Designing a nanobody against HspQ

One loop tyrosine stands out on HspQ, a heat shock protein from Planctomycetota, because all three CDRs of the starting nanobody touch it.

The target sequence: MRKVEGDSMTGGDDEIFDDLPRFVPGQLVRHRRYGYRGVVVDFDMRCQADDDWYRSNRTQPDRDQPWYHVLADGSSAVTYAAESSLEDDVISAPVRHPVVDRFFEPFDSGAGRYDRNDQPWQGWMQS

The starting nanobody: QVQLVESGGGLVQPGRSLRLSCAASGYSIGRFSMAWYRQAPGKQRELVASIDYLGSIDYADSVKGRFTISRDNGKNTVYLQMNSLKPEDTAVYYCNVPDDIYWGQGTQVTVSS

Backbone model:
């Protein structure tokens, strides 16, 4: 819907400490440290990982930010990454993942993104 | 049929060596950062070694100088060469894409005199 506005949707100088996520389901992202690209399938407004998983995370990004479930391109991996760990993907190409077609309409090459369908995401598993 | 399978674990005496393998099928492992983790009974899972998609390598302080991570893109496999093994290295070892929420069965390494 807001495809035409890449600049600012908040109307200038409103510095709202907005709890909205920076990325949305269907958006392509890249991991700043590990370099994989993928598509966001879902997100949490705060980290939902248990303490054991979080402590094993090398960088331990702040839990009090959005965290994203990502289908990593060219793999079966489903990663969990903090907003601070992700950036926009600039390649704008489809993601190869065994379950991408389950959760998304076909890749929109004109927009460089996917559109989420109605299939619920239940992929996070507590260890 | 996309998976990572760890192998090469076993029972060895202190001071000996083992080489773990992480074989991938259904995708090209050389395009990813890959990591080895380990978990001993009653302890937290820890990162042991990683190789990023550009070939840069990182190790946990406890294994530096003794363990070597490597990647063979032709065999679609990541290795962990473990030298000078100590009883403290006893654990199940797992191979993953970093931050993957799913874990395989791992491969057991036991170092006992």
């Amino acid at each position: 819907m807001r495809k035409v506005e890449g600049d600012s949707m908040t109307g200038g100088d409103d510095e709202i400490f907005d709890d909205l996520p920076r990325f949305v389901p269907g958006q392509l992202v890249r991991h700043r440290r590990y370099g994989y690209r993928g598509v966001v399938v879902d997100f949490d407004m705060r980290c939902q990982a248990d303490d054991d998983w979080y402590r094993s995370n090398r960088t331990q990004p702040d839990r009090d930010q959005p965290w994203y479930h990502v289908l990593a391109d060219g793999s079966s991996a489903v990663t969990y990454a903090a907003e601070s760990s992700l950036e926009d993907d600039v390649i704008s190409a489809p993601v190869r993942h065994p379950v991408v077609d389950r959760f998304f309409e076909p890749f929109d090459s004109g927009a460089g993104r996917y559109d989420r369908n109605d299939q619920p995401w239940q992929g996070w598993m507590q260890s | 049929q996309v998976q990572l399978v760890e192998s090469g674990g076993g029972l060895v005496q202190p001071g000996r060596s083992l080489r773990l393998s992480c074989a991938a099928s259904g995708y090209s492992i050389g395009r990813f950062s890959m990591a080895w983790y380990r978990q001993a009974p009653g302890k937290q899972r820890e990162l042991v070694a990683s190789i990023d998609y550009l070939g840069s390598i990182d190790y946990a302080d406890s294994v530096k100088g003794r363990f070597t991570i490597s990647r063979d893109n032709g065999k679609n496999t990541v290795y962990l060469q473990m030298n000078s093994l100590k009883p403290e290295d006893t654990a199940v070892y797992y191979c993953n894409v970093p931050d993957d929420i799913y874990w395989g069965q791992g491969t057991q390494v036991t170092v006992s005199s």

That tyrosine is Y34. Nearby, CDR3 pairs its backbone with the target strand at V78 and Y80, CDR1 covers the target loop around G74 and S75, and CDR2 reaches target R58. Numbering is sequential along each chain, not an antibody scheme, and every swap is in the binder. The structures and effects described here come from a structural model, so they are plausible predictions that no experiment has checked.

1. The first trial swaps D to N at position 58, where the CDR2 aspartate forms a salt bridge with target R58. The predicted loss is large, and the nanobody no longer has a reliable placement. Asparagine keeps the shape but drops the charge, which suggests that the starting interface leans on this salt bridge.

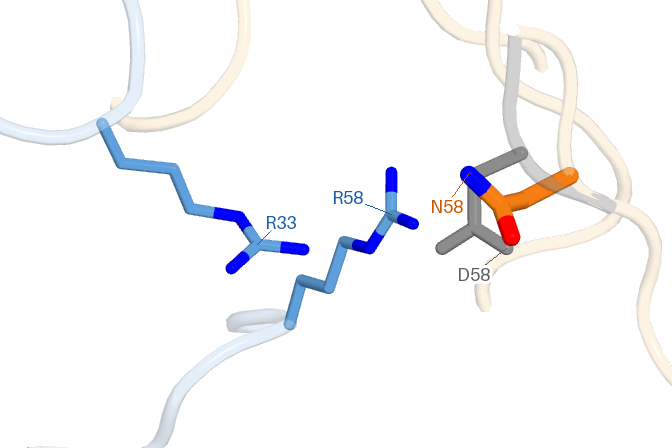
D to N at position 58, with the old side chain gray, the new one orange, and target R33 and R58 blue. Only one of the repeated predictions is pictured each time, with dashes for its possible hydrogen bonds; the text follows the consensus of the predictions, so the two can differ.

2. Three swaps come together: G to Q at position 26, Y to T at position 27 and D to N at position 100. In CDR1, G26 has no steady partner and Y27 rests on target G74 and S75; in CDR3, D100 touches target A77 and hydrogen-bonds to the V78 backbone. The modelled interface improves, and this becomes the working design. Binder Q26 only grazes the target, T27 gains a hydrogen bond to the target S76 backbone, and N100 keeps the aspartate's contacts while adding a bond from its backbone to target W53. These additions may outweigh the loss of binder S33's bond to target Y34, though no single swap can be credited.

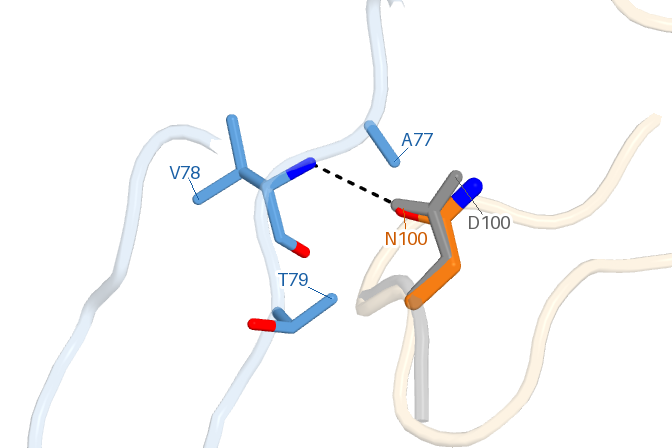
D to N at position 100, beside target A77, V78 and T79.

3. Next is D to V at position 99 in CDR3. The aspartate hydrogen-bonds to target N57, touches T79 and pairs backbones with Y80. The modelled interface deteriorates sharply, leaving no dependable pose. Valine cannot replace the side-chain hydrogen bond, and its branched shape may crowd the strand pairing.

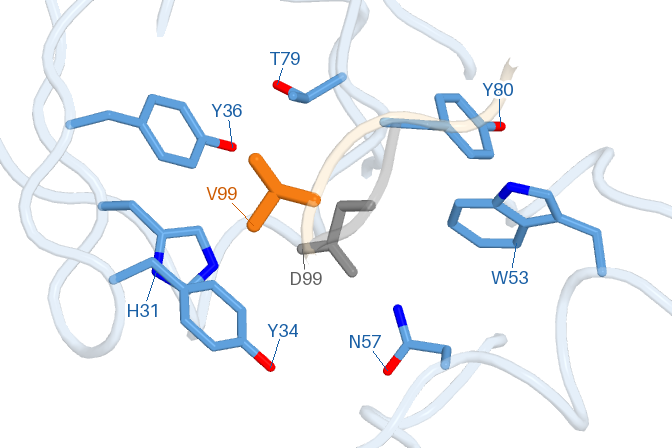
D to V at position 99, overlaid on the earlier pose near target N57, T79 and Y80.

4. This trial swaps F to Q at position 32, where the CDR1 ring lies against target Y36, A72, G74 and S75. A large predicted loss follows. Glutamine merely brushes target D73 to S75, and binder S50 loses a hydrogen bond to target R58. A flexible polar chain probably cannot cover this patch as a flat, nonpolar ring does.

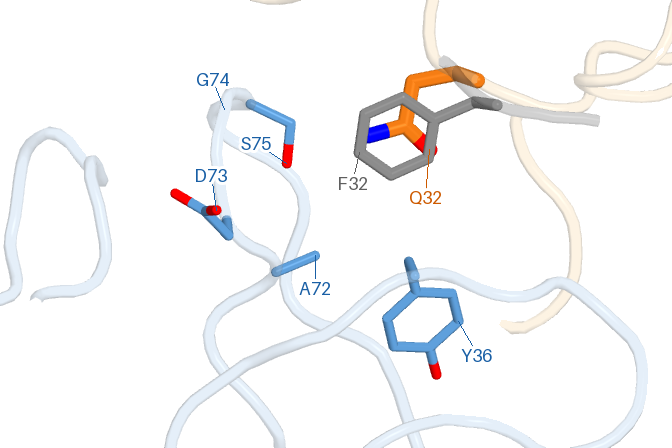
F to Q at position 32, with target Y36 and A72 to S75.

5. CDR3 takes V to Y at position 97 and D to I at position 99. The valine just reaches target A77, while the aspartate engages target N57, T79 and Y80. The result is a heavy predicted loss with no settled pose. Isoleucine may repeat valine's problem at position 99, although the bulky tyrosine could also contribute.

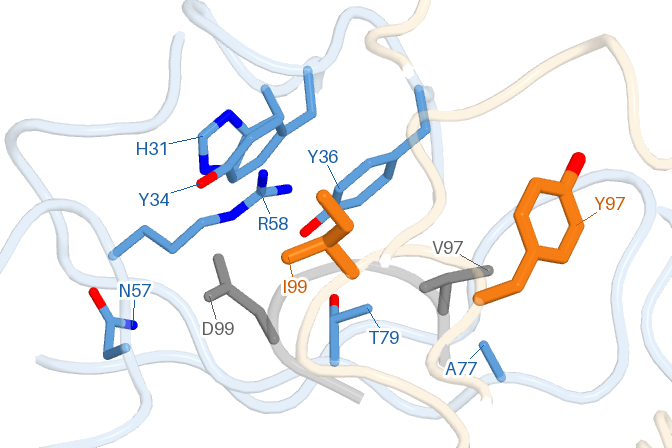
V to Y at position 97 and D to I at position 99, overlaid on the earlier pose near target N57, A77 and T79.

6. Here D to N at position 58 is paired with D to G at position 99. Binder D58 has no steady contact in the working design, and D99 still meets target N57, T79 and Y80. There is a predicted gain, and both swaps are carried forward. Binder N58 lies against target R58, while G99 keeps only the backbone bond to target Y80. With the salt bridge already gone, removing the charge at position 58 presumably costs less than in trial 1, and glycine may ease the fit against the strand.

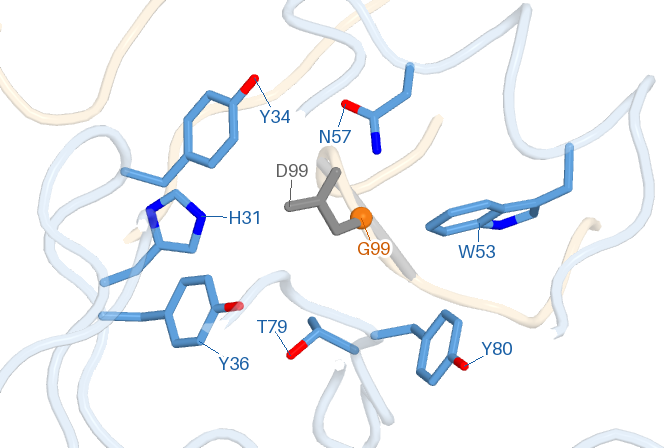
D to G at position 99, among target Y34, N57, T79 and Y80.

7. The swaps are Q to S at position 26 and Y to R at position 53. The glutamine touches target S76 and pairs backbones with it; the CDR2 tyrosine covers target Y34 and G35. The modelled interface deteriorates badly, and the placement becomes uncertain. Arginine may be unwelcome near target R30 and R33, but its effect cannot be separated from the serine's.

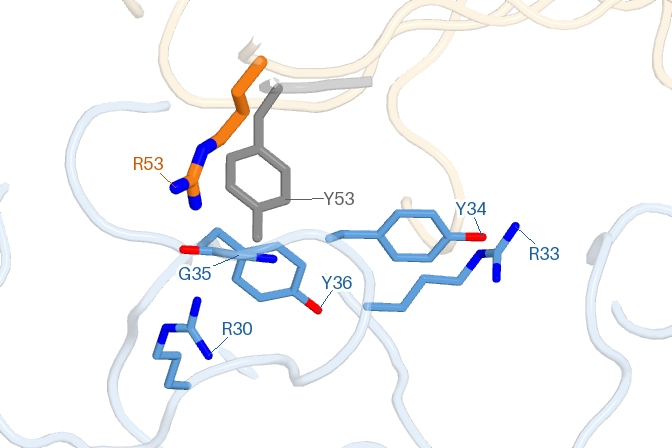
Y to R at position 53, overlaid on the earlier pose near target R30, R33, Y34 and G35.

8. In CDR3, I to N at position 101 replaces a residue that pairs backbones with target V78 and nestles against V78 and W124. This brings a large predicted loss and no trustworthy pose. Asparagine could make the same backbone bond, so the likely cause is a polar amide facing hydrophobic partners.

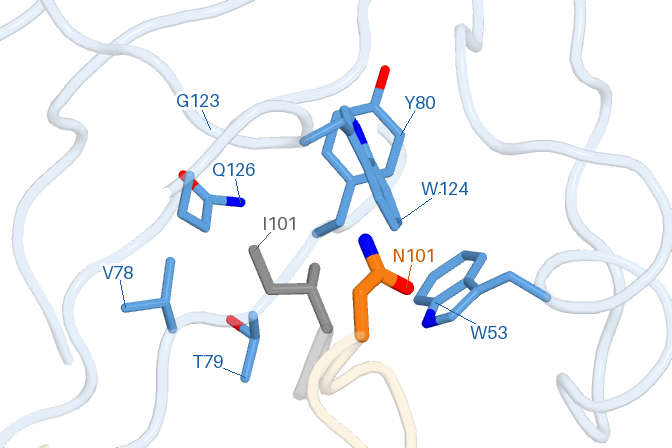
I to N at position 101, overlaid on the earlier pose near target V78, Y80 and W124.

9. The CDR3 proline resting on target Y34 is exchanged, P to V at position 98. The modelled interface improves, and valine joins the working design. It keeps the Y34 contact, and binder V97 now sits against target A77. Valine favors an extended backbone and lacks proline's ring constraint, which may let CDR3 lie more comfortably along the target strand.

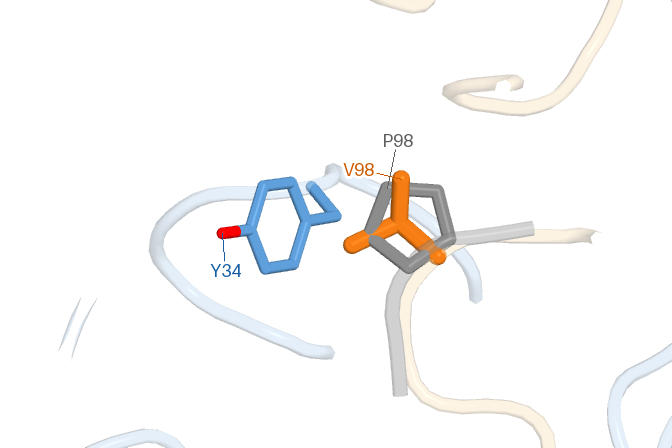
P to V at position 98, beside target Y34.

10. This trial combines S to T at position 28, G to D at position 99 and N to G at position 100. Binder S28 and G99 pair backbones with target G74 and Y80 respectively, and N100 contacts target W53, A77 and V78. The predicted loss is severe, with no clear pose. Aspartate served at position 99 in earlier designs, so the trouble may lie in its new neighbours or in the threonine.

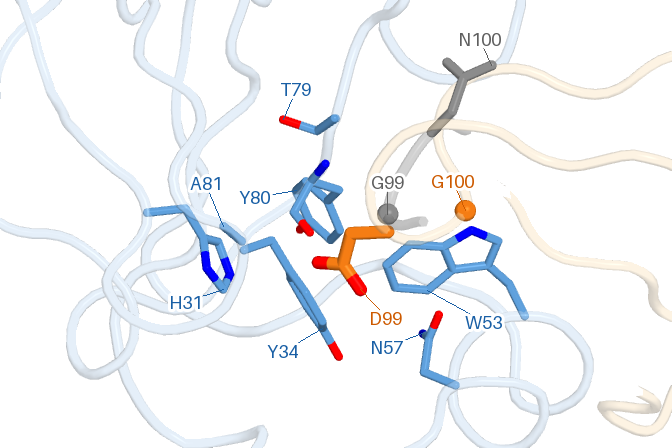
G to D at position 99 and N to G at position 100, overlaid on the earlier pose near target W53, N57 and Y80.

11. Two side chains grow, F to W at position 32 and G to R at position 99. The phenylalanine covers target Y36, A72, G74 and S75, and the glycine bonds to the target Y80 backbone. The modelled interface deteriorates greatly, and no reliable arrangement emerges. Crowding at either site is a reasonable guess.

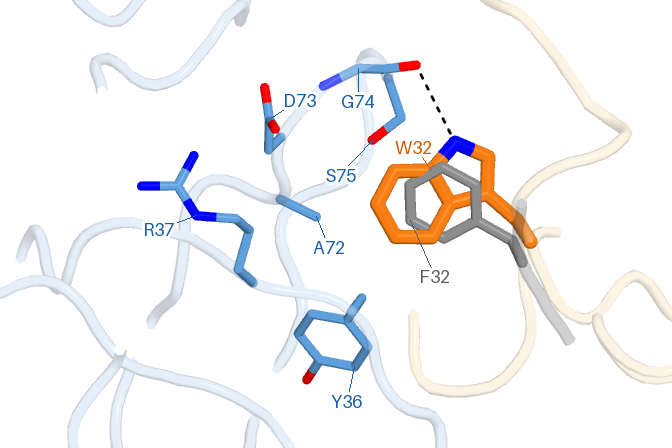
F to W at position 32, with target Y36 and A72 to S75.

12. Now come F to L at position 32, G to I at position 99 and N to D at position 100. The old residues meet, in turn, the target's Y36 patch, its Y80 backbone, and its W53, A77 and V78. A large predicted loss leaves the pose unresolved. The branched residue at position 99 is again a suspect, as is the missing ring at position 32.

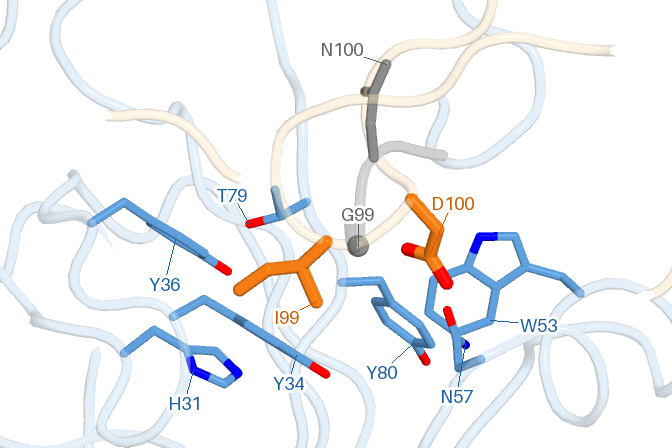
G to I at position 99 and N to D at position 100, overlaid on the earlier pose near target W53, N57, T79 and Y80.

13. The swaps are T to N at position 27, N to D at position 58 and Y to A at position 102. Binder T27 engages target S75 and S76, N58 hydrogen-bonds to target R58, and Y102 leans on target V78 and Q126. The modelled interface deteriorates markedly. The nanobody shifts, none of the new residues holds a steady contact, and binder F32 slips off target Y36 and G74. The salt bridge does not return, perhaps because too many supports change at once.

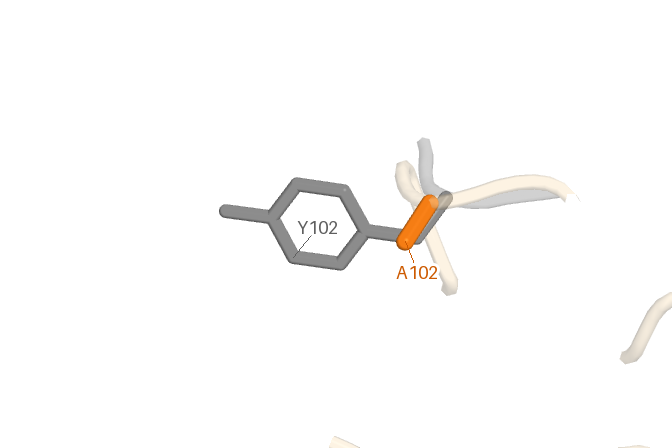
Y to A at position 102, with the old binder overlaid on the new pose and no target residue near enough to draw.

14. Here N to Y at position 58 accompanies Y to S at position 102, replacing the asparagine bonded to target R58 and the tyrosine on target V78 and Q126. The modelled interface is essentially unchanged in quality, and the working design stays. Binder Y58 lies against target R58, while S102 only skims target S127. Either the ring at position 102 is dispensable or the new one at 58 compensates.

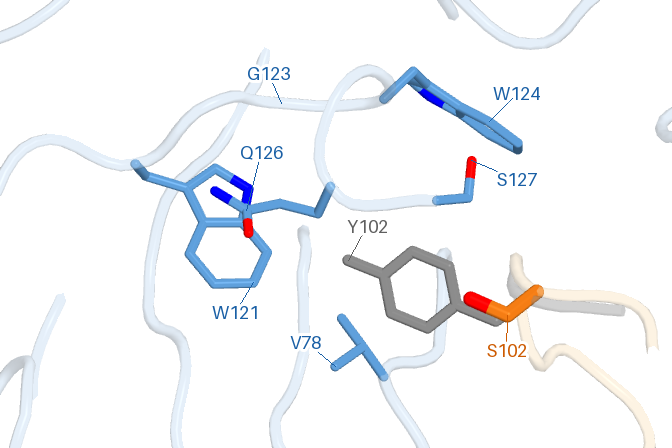
Y to S at position 102, near target V78, Q126 and S127.

15. Two tyrosines are replaced, Y to F at position 53 and Y to L at position 102. The first touches target Y34 and G35, the second target V78 and Q126. The outcome is a large predicted loss. Binder F53 keeps only Y34, L102 hardly reaches target M125, and binder L47 leaves target R58. Since position 102 lost its ring harmlessly in trial 14, the hydroxyl at position 53 may matter, though neither trial isolates a swap.

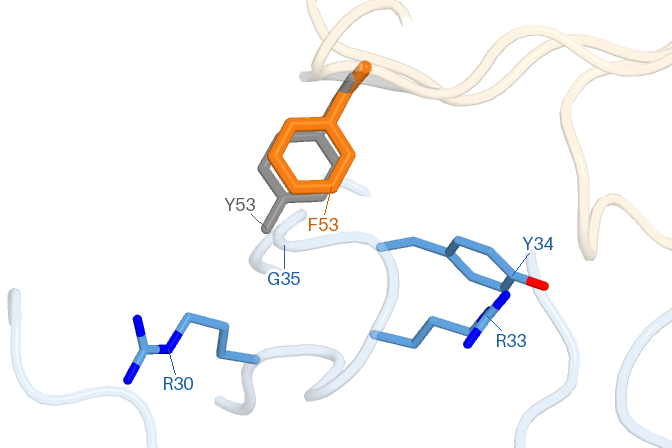
Y to F at position 53, with target R30, R33, Y34 and G35.

16. This trial makes T to Y at position 27, G to S at position 30 and N to G at position 100. The threonine contacts target S75 and S76, the glycine has no steady partner, and the asparagine meets target W53, A77 and V78. The modelled interface deteriorates steeply. Binder Y27 keeps only S75, S30 finds no partner, and G100 retains just its backbone bond to W53. Losing the hydrogen bonds to the target S76 and V78 backbones is a plausible cause.

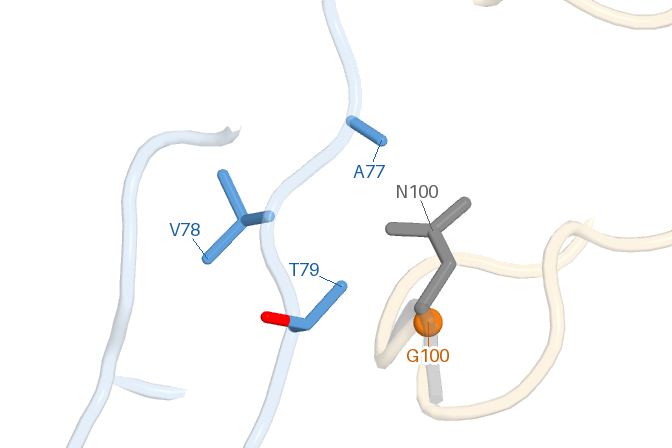
N to G at position 100, beside target A77, V78 and T79.

17. The swaps are Q to I at position 26, R to K at position 31 and N to G at position 58. Binder Q26 pairs backbones with target S76, R31 sits near the like-charged target R96, and N58 bonds to target R58. The predicted loss is large. Binder I26 rests on target S75 and S76, but neither it nor T27 now bonds to S76; K31 keeps the like charge, and G58 scarcely touches R58. New contacts from binder V2 and S50 apparently cannot make up for the lost hydrogen bonds.

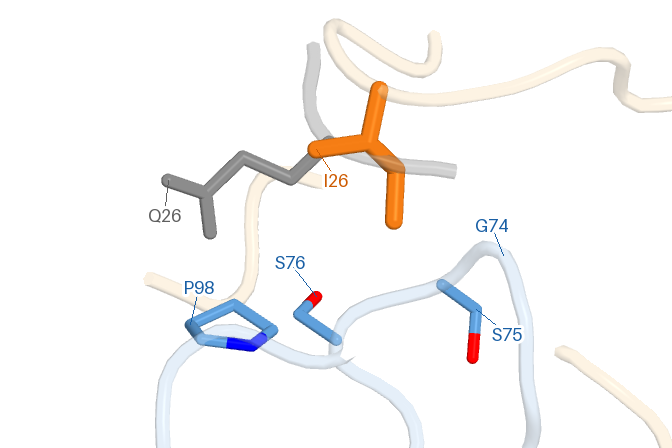
Q to I at position 26, with target G74, S75, S76 and P98.

The best design is the one from trial 9, a large predicted gain over the start with a confidently modelled interface. It carries Q26, T27, N58, V98, G99 and N100.

Its sequence: QVQLVESGGGLVQPGRSLRLSCAASQTSIGRFSMAWYRQAPGKQRELVASIDYLGSINYADSVKGRFTISRDNGKNTVYLQMNSLKPEDTAVYYCNVVGNIYWGQGTQVTVSS

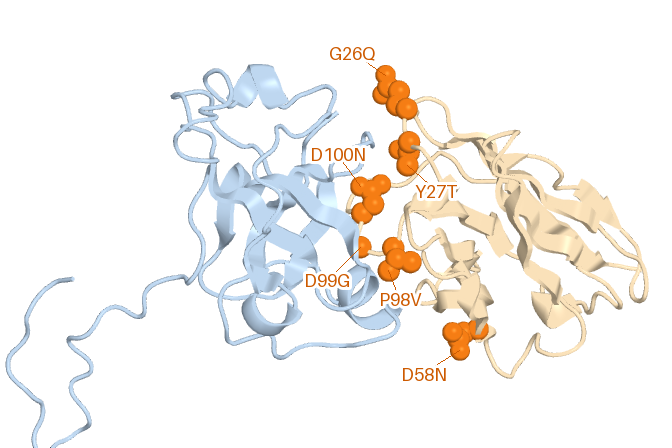
The final complex, with the target pale blue, the binder pale orange and the side chains that differ from the start as orange spheres.

The predictions favor a binder that hydrogen-bonds to HspQ's exposed backbone in two places. Along the target strand from V78 to Y80, they favor a CDR3 with valine rather than proline at 98, glycine at 99, a small hydrogen-bonding asparagine at 100 and a hydrophobic isoleucine at 101. Along the target loop from G74 to S76, they favor backbone pairing from binder positions 26 and 28, a threonine at 27, and a phenylalanine at 32 reaching target Y36. Binder Y53 covers target Y34 and G35, while position 58 seems best with a side chain that engages target R58, charged or not depending on the surrounding design.

Single swaps argue most directly against polar replacements at binder positions 32 and 101 and a branched hydrophobic residue at 99. Combined swaps suggest, less firmly, keeping the tyrosine at 53 and the hydrogen bonds from 27 and 100.